Student: What is the target, and how does the starting minibinder sit on it? Here are the sequences.

Target: MCVQSDIYTNKRNKKQKKRSKKKMKKETLKQLEIETKACKHYAERAREKAKEGNISAAIDLLDIAQTAKTCADRAHEELWKVTNGKLNDKEFKTFAEAETLNAAIQKAYQAIKAARK

Starting design: MSERARRIAYLEILLESYGEQSPEAATLIRRLLSAVKDEDSGLTDADYREALREIQRVLAEVRRSDREIIAWLRA

Predicted starting complex, target first:
Amino acid sequence: MCVQSDIYTNKRNKKQKKRSKKKMKKETLKQLEIETKACKHYAERAREKAKEGNISAAIDLLDIAQTAKTCADRAHEELWKVTNGKLNDKEFKTFAEAETLNAAIQKAYQAIKAARK
Amino acid sequence: MSERARRIAYLEILLESYGEQSPEAATLIRRLLSAVKDEDSGLTDADYREALREIQRVLAEVRRSDREIIAWLRA
Repeated sequence: MCVQSDIYTNKRNKKQKKRSKKKMKKETLKQLEIETKACKHYAERAREKAKEGNISAAIDLLDIAQTAKTCADRAHEELWKVTNGKLNDKEFKTFAEAETLNAAIQKAYQAIKAARK
Repeated sequence: MSERARRIAYLEILLESYGEQSPEAATLIRRLLSAVKDEDSGLTDADYREALREIQRVLAEVRRSDREIIAWLRA
């Protein structure tokens, strides 16, 4: 019968699942790092434009930063699920850095509000 | 870095990032931070994860509302 085939199939599926999970984690971590850097970059530029009085440019830049943050938040949630909160030091740094994005967005938002009145 | 130090650093980042915007989050974060800092608290890994999960649920609502910022600025 197919009992040995079922056992062999389960062993291969387990190995493929482990390798796929490792690859997904690596890709998610890279995405998180890229989107985190992009969000901080555009939020800072939005703050700079607000201080210069260029409100239209500041809002456009903050919109780009917010889009990057949305992508980072998605990657952050996925990384949490894949690792179940267990991160090595490098992964932890990237993961924790993403938690600063809310403050970056808020600072830019407040700078725009202040520049308008 | 020890796990305890890592947890303290992470919670301090959360408090800095969200504490003024969400008093509910600040209360939960401060409570967990105090428990992590207290070596005699008896806080288990499962206790920490459960408390952090609740904090993250509250923070998810803050992050969701942030999407409205652009619409408000352009209105």

Tutor: The target is a transcriptional regulator, or possibly one domain of it. All structures and binding changes here are computed predictions, not experimental observations.

From binder helix 1, Arg6 and Tyr10 lie against target Phe92, while Tyr10, Ile13, Leu14 and Ser17 gather around target Glu99. From binder helix 3, Gln56 and Arg63 reach that same glutamate, and Asp66 hydrogen-bonds to target Gln106. Further along, binder Ile69, Ile70 and Leu73 cover a nonpolar patch formed by target Ile59, Leu62, Tyr109 and Ile112. Each variant is compared with the parent sequence, meaning the best design so far.

Student: What do the binder mutations p.Leu14Ile and p.Gln56Leu do?

Tutor: Predicted affinity falls. Ile14 touches target Glu99 as leucine does, but Leu56 cannot make glutamine's hydrogen bond to it and finds no stable partner. That lost bond is a plausible cause.

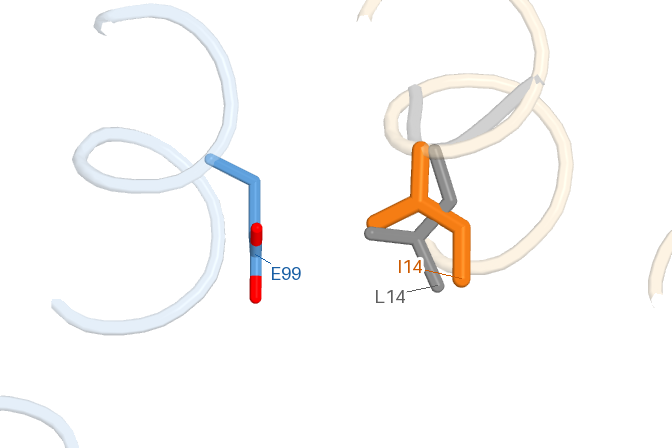
p.Leu14Ile beside target Glu99, with the old side chain gray, the new one orange and the target's residues blue. Each close-up shows one of several predicted models, with close polar atoms joined by dashes; the text goes by what most predictions agree on, which may be fewer bonds.

Student: And p.Arg6Gly with p.Tyr10Lys?

Tutor: This variant is predicted to bind far worse. In the parent sequence, Arg6 forms a salt bridge with target Asp89, and Tyr10 spans target Phe92, Phe95, Ala96 and Glu99. The variant cannot be placed reliably, so its contacts are unknown, but removing both side chains probably dismantles an anchor.

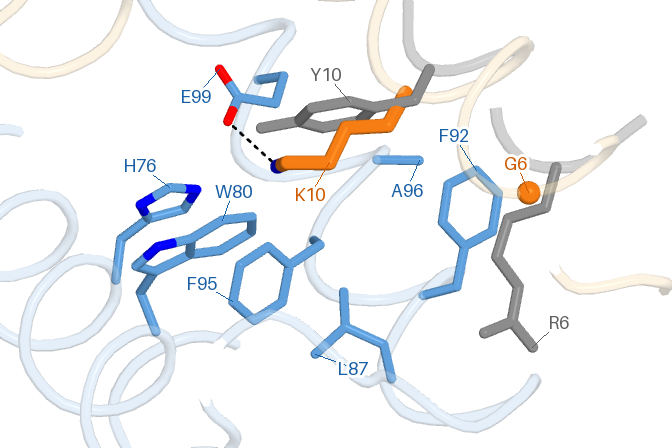
p.Tyr10Lys and p.Arg6Gly, with target residues including Leu87, Phe92, Phe95 and Glu99.

Student: What about p.Arg6Gln and p.Ile70Val?

Tutor: Predicted affinity is essentially unchanged, so the parent sequence stays. Gln6 gives up the salt bridge but retains arginine's contact with target Phe92 and its hydrogen bond to the target Leu87 backbone. Val70, like isoleucine, meets target Leu62 and Asp63.

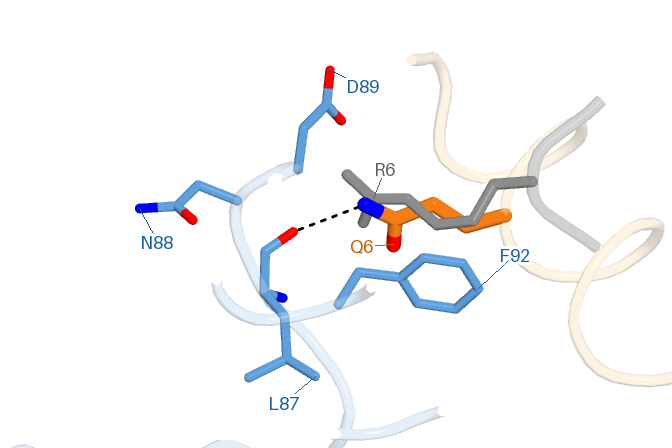
p.Arg6Gln near target Leu87, Asn88, Asp89 and Phe92.

Student: How do p.Ile13Trp and p.Ser17Glu fare?

Tutor: They are computed to be strongly unfavorable, with no dependable binding arrangement. Ile13 originally rests against target Glu99, and Ser17 hydrogen-bonds to its backbone. A bulky ring and another negative charge may be hard to accommodate there.

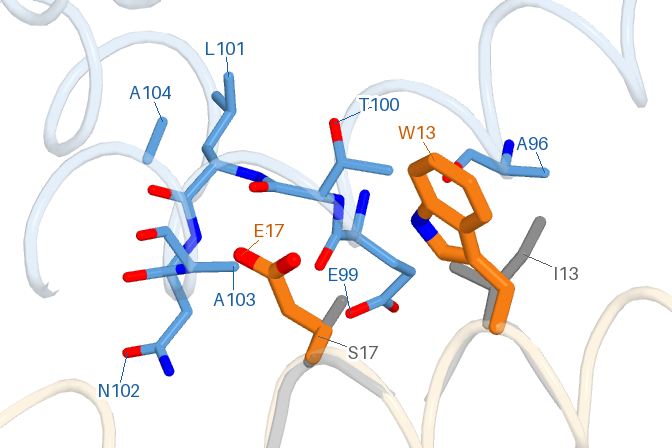
p.Ser17Glu and p.Ile13Trp overlaid on the parent sequence's pose, around target Ala96, Glu99 and Asn102.

Student: In helix 3, what happens with p.Ile69Ala and p.Ile70Trp?

Tutor: Predicted affinity falls sharply. Trp70 spreads across the nonpolar patch and hydrogen-bonds to target Asp63, but Ala69 only grazes target Tyr109, and binder Leu73 loses target Ile59. A wider reach for one residue need not mean a better overall fit.

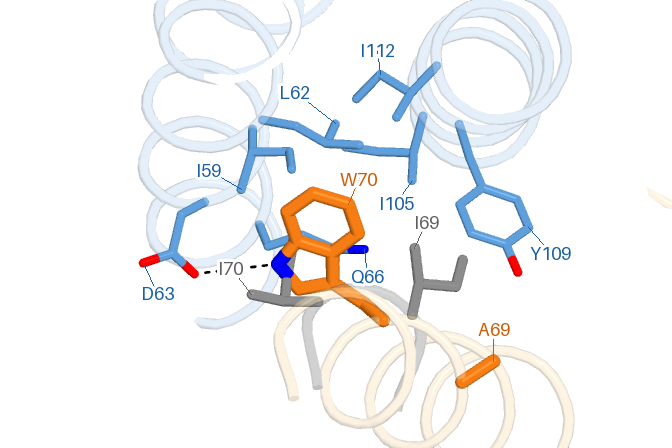
p.Ile70Trp and p.Ile69Ala among target Ile59, Leu62, Asp63 and Tyr109.

Student: What comes of p.Arg6Ile with p.Tyr10Asp?

Tutor: The variant is predicted to bind more weakly. Both residues still touch target Phe92, but Ile6 lacks arginine's polar bonds. Asp10 loses target Phe95 and Ala96 and puts a negative charge near target Glu99, probably replacing a hydrogen bond with repulsion.

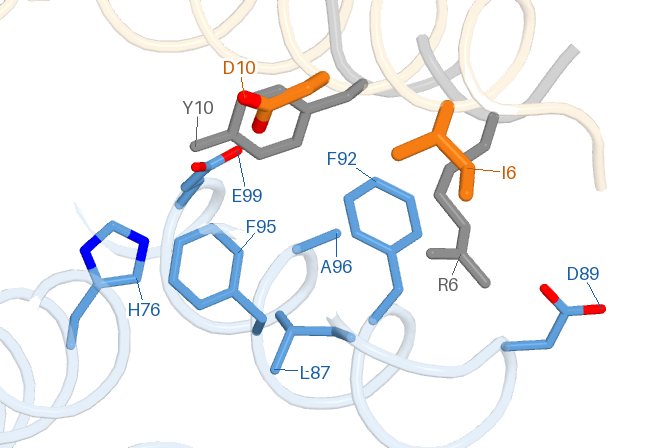
p.Tyr10Asp and p.Arg6Ile with target Asp89, Phe92, Phe95 and Glu99.

Student: And p.Leu14Glu plus p.Val62Ile?

Tutor: That pair is computed to be unfavorable. Position 62, in helix 3, hardly reaches target Asn102 with either side chain. Glu14 still lies against target Glu99, so repulsion between the acids is the likelier explanation.

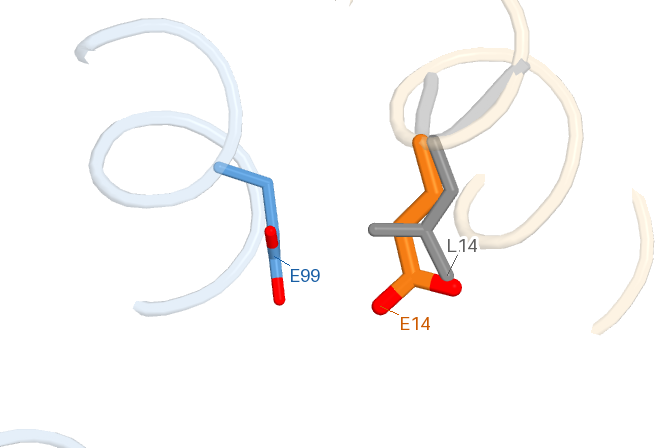
p.Leu14Glu next to target Glu99.

Student: What about two histidines, p.Tyr10His and p.Ile70His?

Tutor: Predicted affinity drops steeply. His10 keeps the hydrogen bond to target Glu99 but misses target Phe95 and Ala96. His70 bonds to target Asp63, while binder Leu73 loses target Ile59 and Ile112. The polar bonds apparently cannot make up for reduced nonpolar contact.

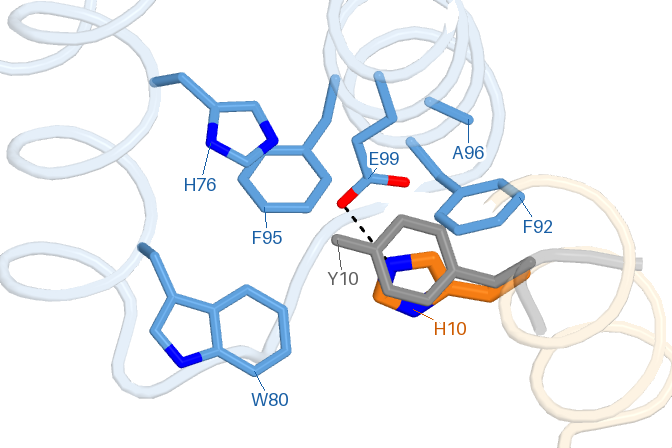
p.Tyr10His with target Phe92, Phe95, Ala96 and Glu99.

Student: How does p.Arg6Phe do alongside p.Tyr10Thr?

Tutor: The variant is predicted to bind much worse, and its placement is too uncertain to read contacts from. Phenylalanine cannot supply arginine's polar bonds, and threonine is probably too short to cover the surface under tyrosine.

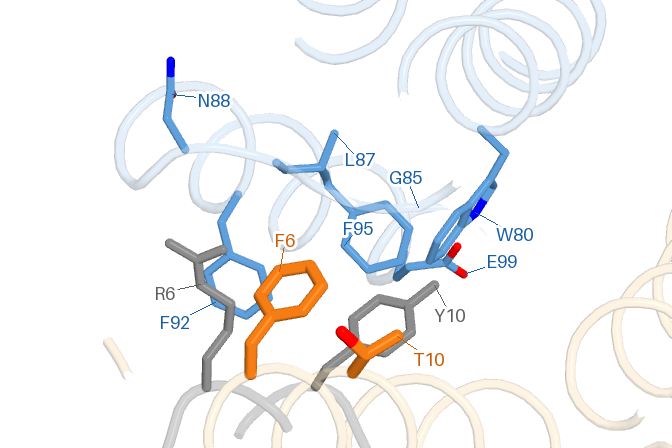
p.Arg6Phe and p.Tyr10Thr near target Leu87, Phe92, Phe95 and Glu99.

Student: What do p.Arg63Lys and p.Leu73Phe change?

Tutor: They bring a large fall in predicted affinity. Lys63 preserves the salt bridge to target Glu99. Phe73 keeps target Tyr109 and Ile112 and adds Leu62 and Lys113, but loses target Ile59 and the backbone hydrogen bond to target Arg116. The ring may seat this end of the helix poorly, though lysine could contribute too.

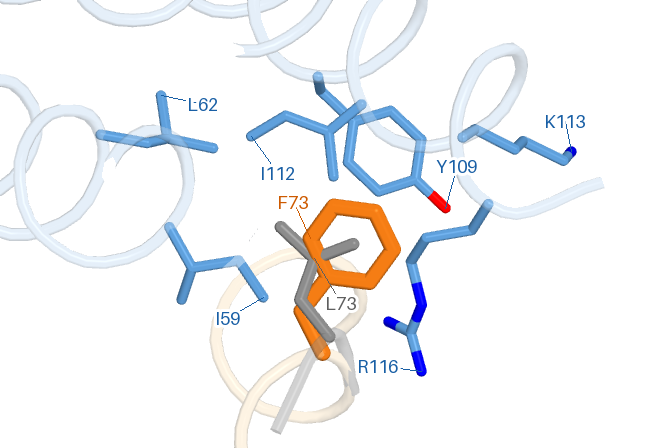
p.Leu73Phe among target Ile59, Tyr109, Ile112, Lys113 and Arg116.

Student: And p.Asp66Phe with p.Ile70Arg?

Tutor: This is computed to be highly unfavorable. Phe66 exchanges the hydrogen bond to target Gln106 for contact with target Gln66, Lys69 and Ile105. Arg70 gains a salt bridge to target Asp63 but leaves target Leu62. Either exchange may cost more than it returns.

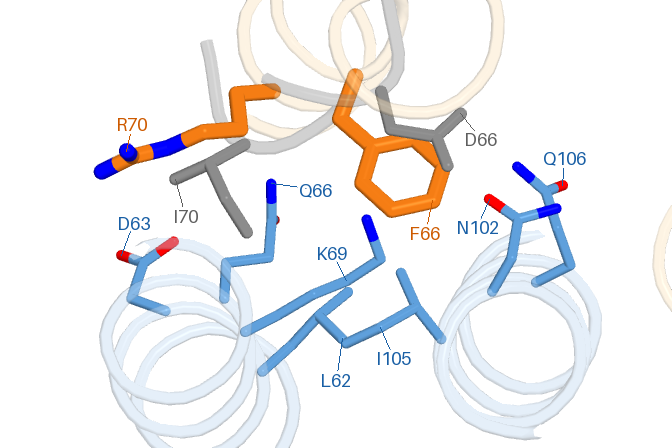
p.Asp66Phe and p.Ile70Arg with target Leu62, Asp63, Gln66, Ile105 and Gln106.

Student: Suppose p.Ile70Trp comes with p.Leu73Tyr?

Tutor: Predicted affinity falls. Trp70 again bonds to target Asp63 and reaches target Tyr109, which binder Ile69 now loses. Tyr73 hydrogen-bonds to target Arg116 but gives up target Tyr109 and Ile112. The large rings seem to disturb how the smaller side chains share this patch.

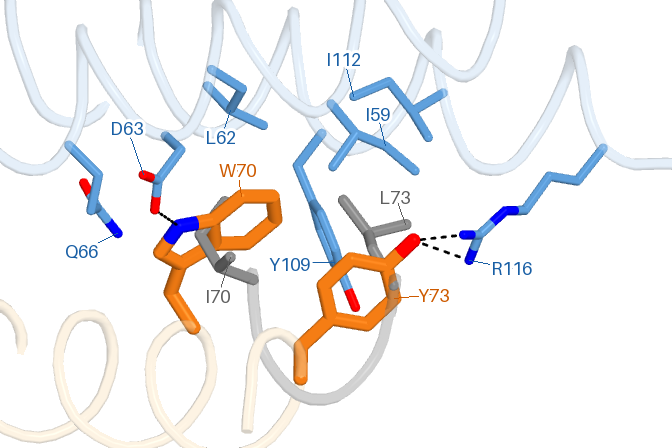
p.Ile70Trp and p.Leu73Tyr beside target Ile59, Asp63, Tyr109 and Arg116.

Student: What about p.Arg6Phe and p.Arg67Asn?

Tutor: The variant is predicted to bind far more weakly. Phe6 touches target Phe92 but has no bond to target Leu87 or Asp89. Position 67, in helix 3, only brushes the target before and after, which points toward position 6 without proving it responsible.

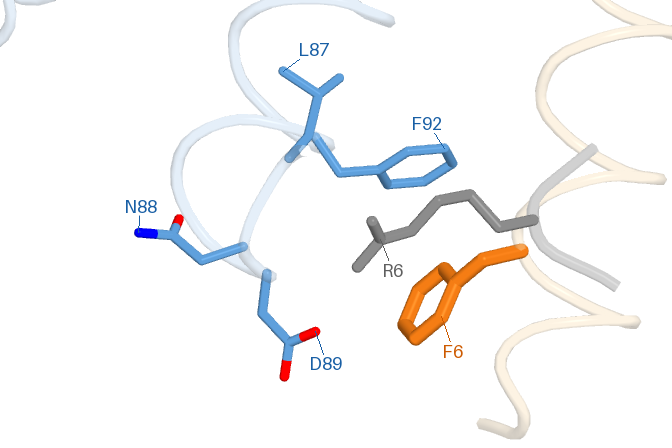
p.Arg6Phe with target Leu87, Asn88, Asp89 and Phe92.

Student: How about p.Val62Asn and p.Ile69Ala?

Tutor: Predicted affinity falls a long way. Asn62 loses a marginal contact with target Asn102, and Ala69 still meets target Tyr109, albeit with a smaller side chain. The contacts don't explain so large a change.

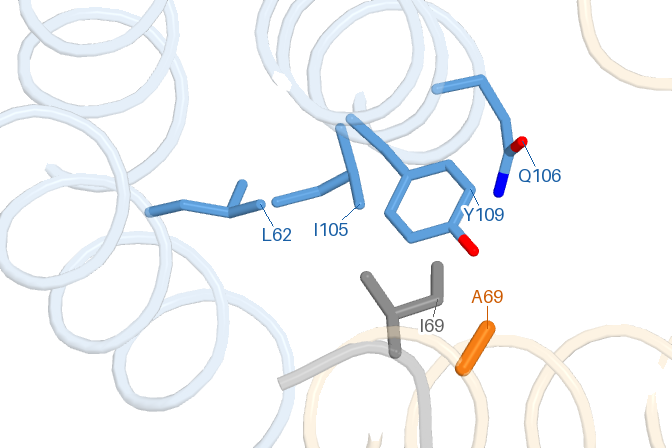
p.Ile69Ala near target Leu62, Ile105, Gln106 and Tyr109.

Student: And p.Leu14His with p.Leu73Asn?

Tutor: That variant is predicted to bind worse. His14 gains a hydrogen bond to target Glu99, but the binder shifts, and Asn73 abandons leucine's partners to skim target Leu62, Asp63 and Gln66. A small polar amide is probably a poor match for the nonpolar patch.

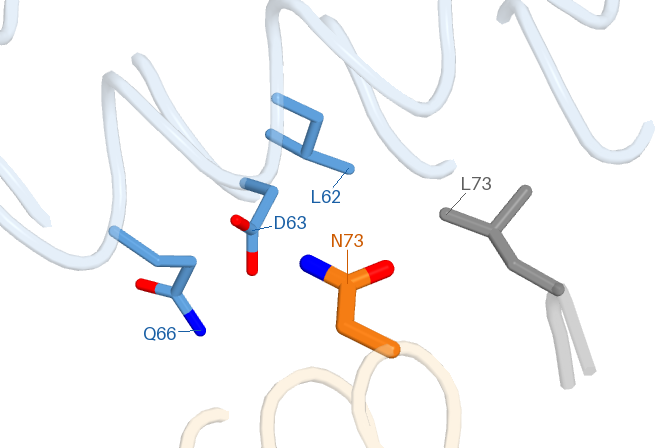
p.Leu73Asn, with the old binder overlaid on the new pose, near target Leu62, Asp63 and Gln66.

Student: What happens with p.Asp66Thr and p.Ile69Gln?

Tutor: Predicted affinity rises, and this variant becomes the parent sequence. Thr66 hydrogen-bonds to target Asn102 as well as Gln106 and rests against target Ile105. Gln69 stays on target Tyr109 while adding its own bond to Gln106. Both combine hydrogen bonding with close packing, which seems to suit this partly polar surface, though neither can be credited alone. The gain comes even as binder Arg63 loses its salt bridge to target Glu99.

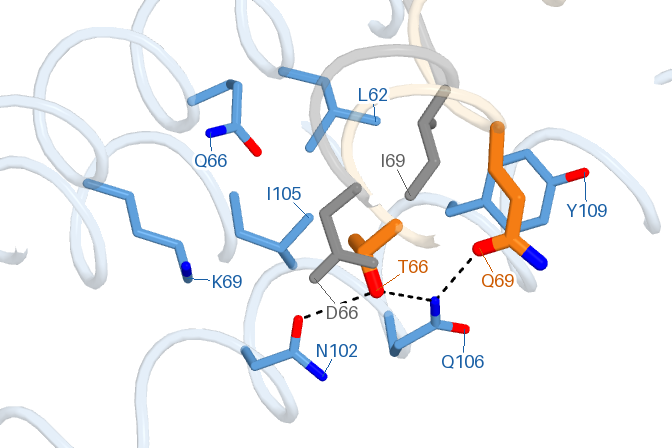
p.Asp66Thr and p.Ile69Gln with target Asn102, Ile105, Gln106 and Tyr109.

Student: What do p.Arg6Gln and p.Ile70Val do in this parent sequence?

Tutor: Now the variant is predicted to bind more tightly, and both mutations are carried forward. Gln6 holds target Leu87 and Phe92 but releases Asn88 and Asp89. Val70 keeps target Leu62 while dropping target Gln66 and Ile105. The benefit may arise nearby, as binder Met1 and Ala9 settle against target Phe92 and binder Glu3 forms a salt bridge with target Lys86. The same pair is neutral in the starting design, so background matters.

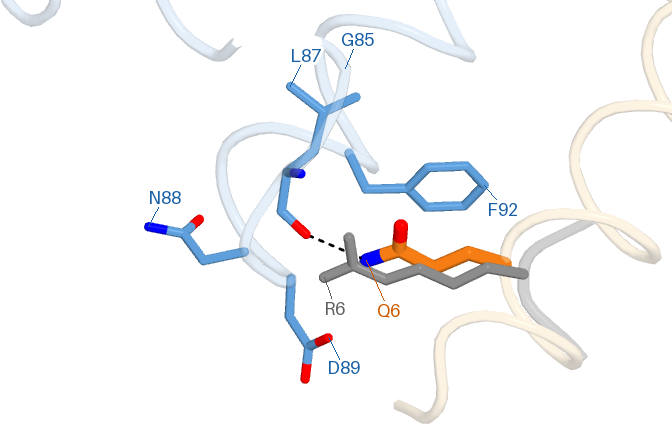
p.Arg6Gln beside target Gly85, Leu87, Asn88, Asp89 and Phe92.

Student: And p.Gln69Pro with p.Leu73Val?

Tutor: They are computed to be very unfavorable. Pro69 touches target Tyr109 but loses the bond to target Gln106, and proline may distort helix 3. The shorter Val73 no longer reaches target Ile112. Binder Met1 and Glu3 lose contacts as well.

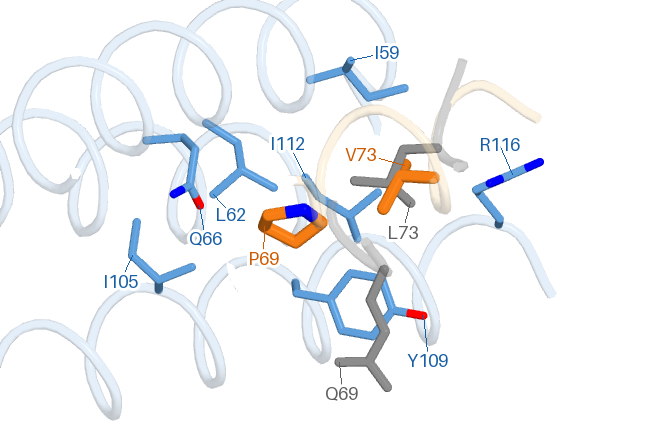
p.Leu73Val and p.Gln69Pro among target Ile59, Gln106, Tyr109 and Ile112.

Student: What about p.Ser17Asp and p.Arg63Phe?

Tutor: Predicted affinity falls greatly. Asp17 trades serine's bond to the target Glu99 backbone for bonds with target Asn102 and Ala103. Phe63 removes a like-charge pairing with target Lys69 but loses target Asn102, against which binder Thr66 also stops packing. An added acid near Glu99 may be costly, although the contacts leave the cause open.

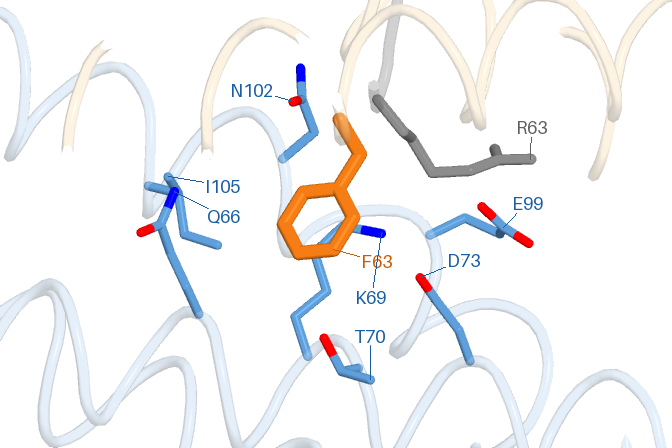
p.Arg63Phe near target Gln66, Lys69, Glu99 and Asn102.

Student: Which design is best overall?

Tutor: The one carrying p.Arg6Gln, p.Asp66Thr, p.Ile69Gln and p.Ile70Val. It is predicted to bind far better than the starting design, with a confidently modelled interface.

Final design: MSERAQRIAYLEILLESYGEQSPEAATLIRRLLSAVKDEDSGLTDADYREALREIQRVLAEVRRSTREQVAWLRA

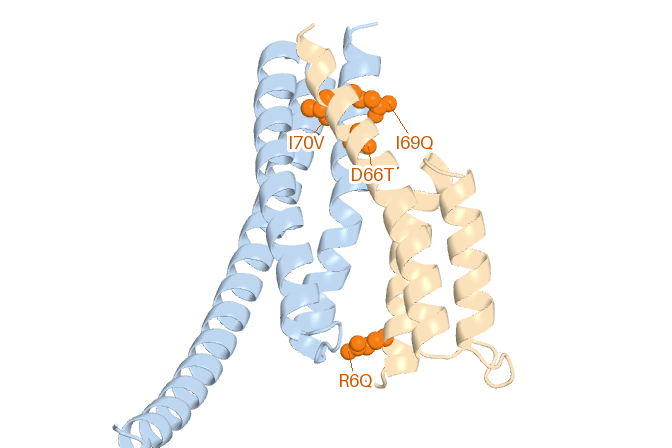
The final complex, with the target pale blue, the binder pale orange and side chains that differ from the start as orange spheres.

Student: So what does this target want from a binder?

Tutor: Because the mutations come in pairs, preferences at single positions are inferences. In helix 1, the predictions favor tyrosine at 10, covering target Phe92 and Phe95 while bonding to Glu99, a small serine at 17, and glutamine or arginine at 6 to bond with the target Leu87 backbone. In helix 3, they favor neutral hydrogen-bonding residues around target Gln106, namely Thr66 and Gln69, a compact valine or isoleucine at 70 against target Leu62, and leucine at 73 spanning target Ile59, Tyr109 and Ile112. They disfavor acids at 10, 14 or 17 near target Glu99, nonpolar residues at 6, rings or arginine at 70, alanine or proline at 69, and larger, shorter or polar replacements for Leu73.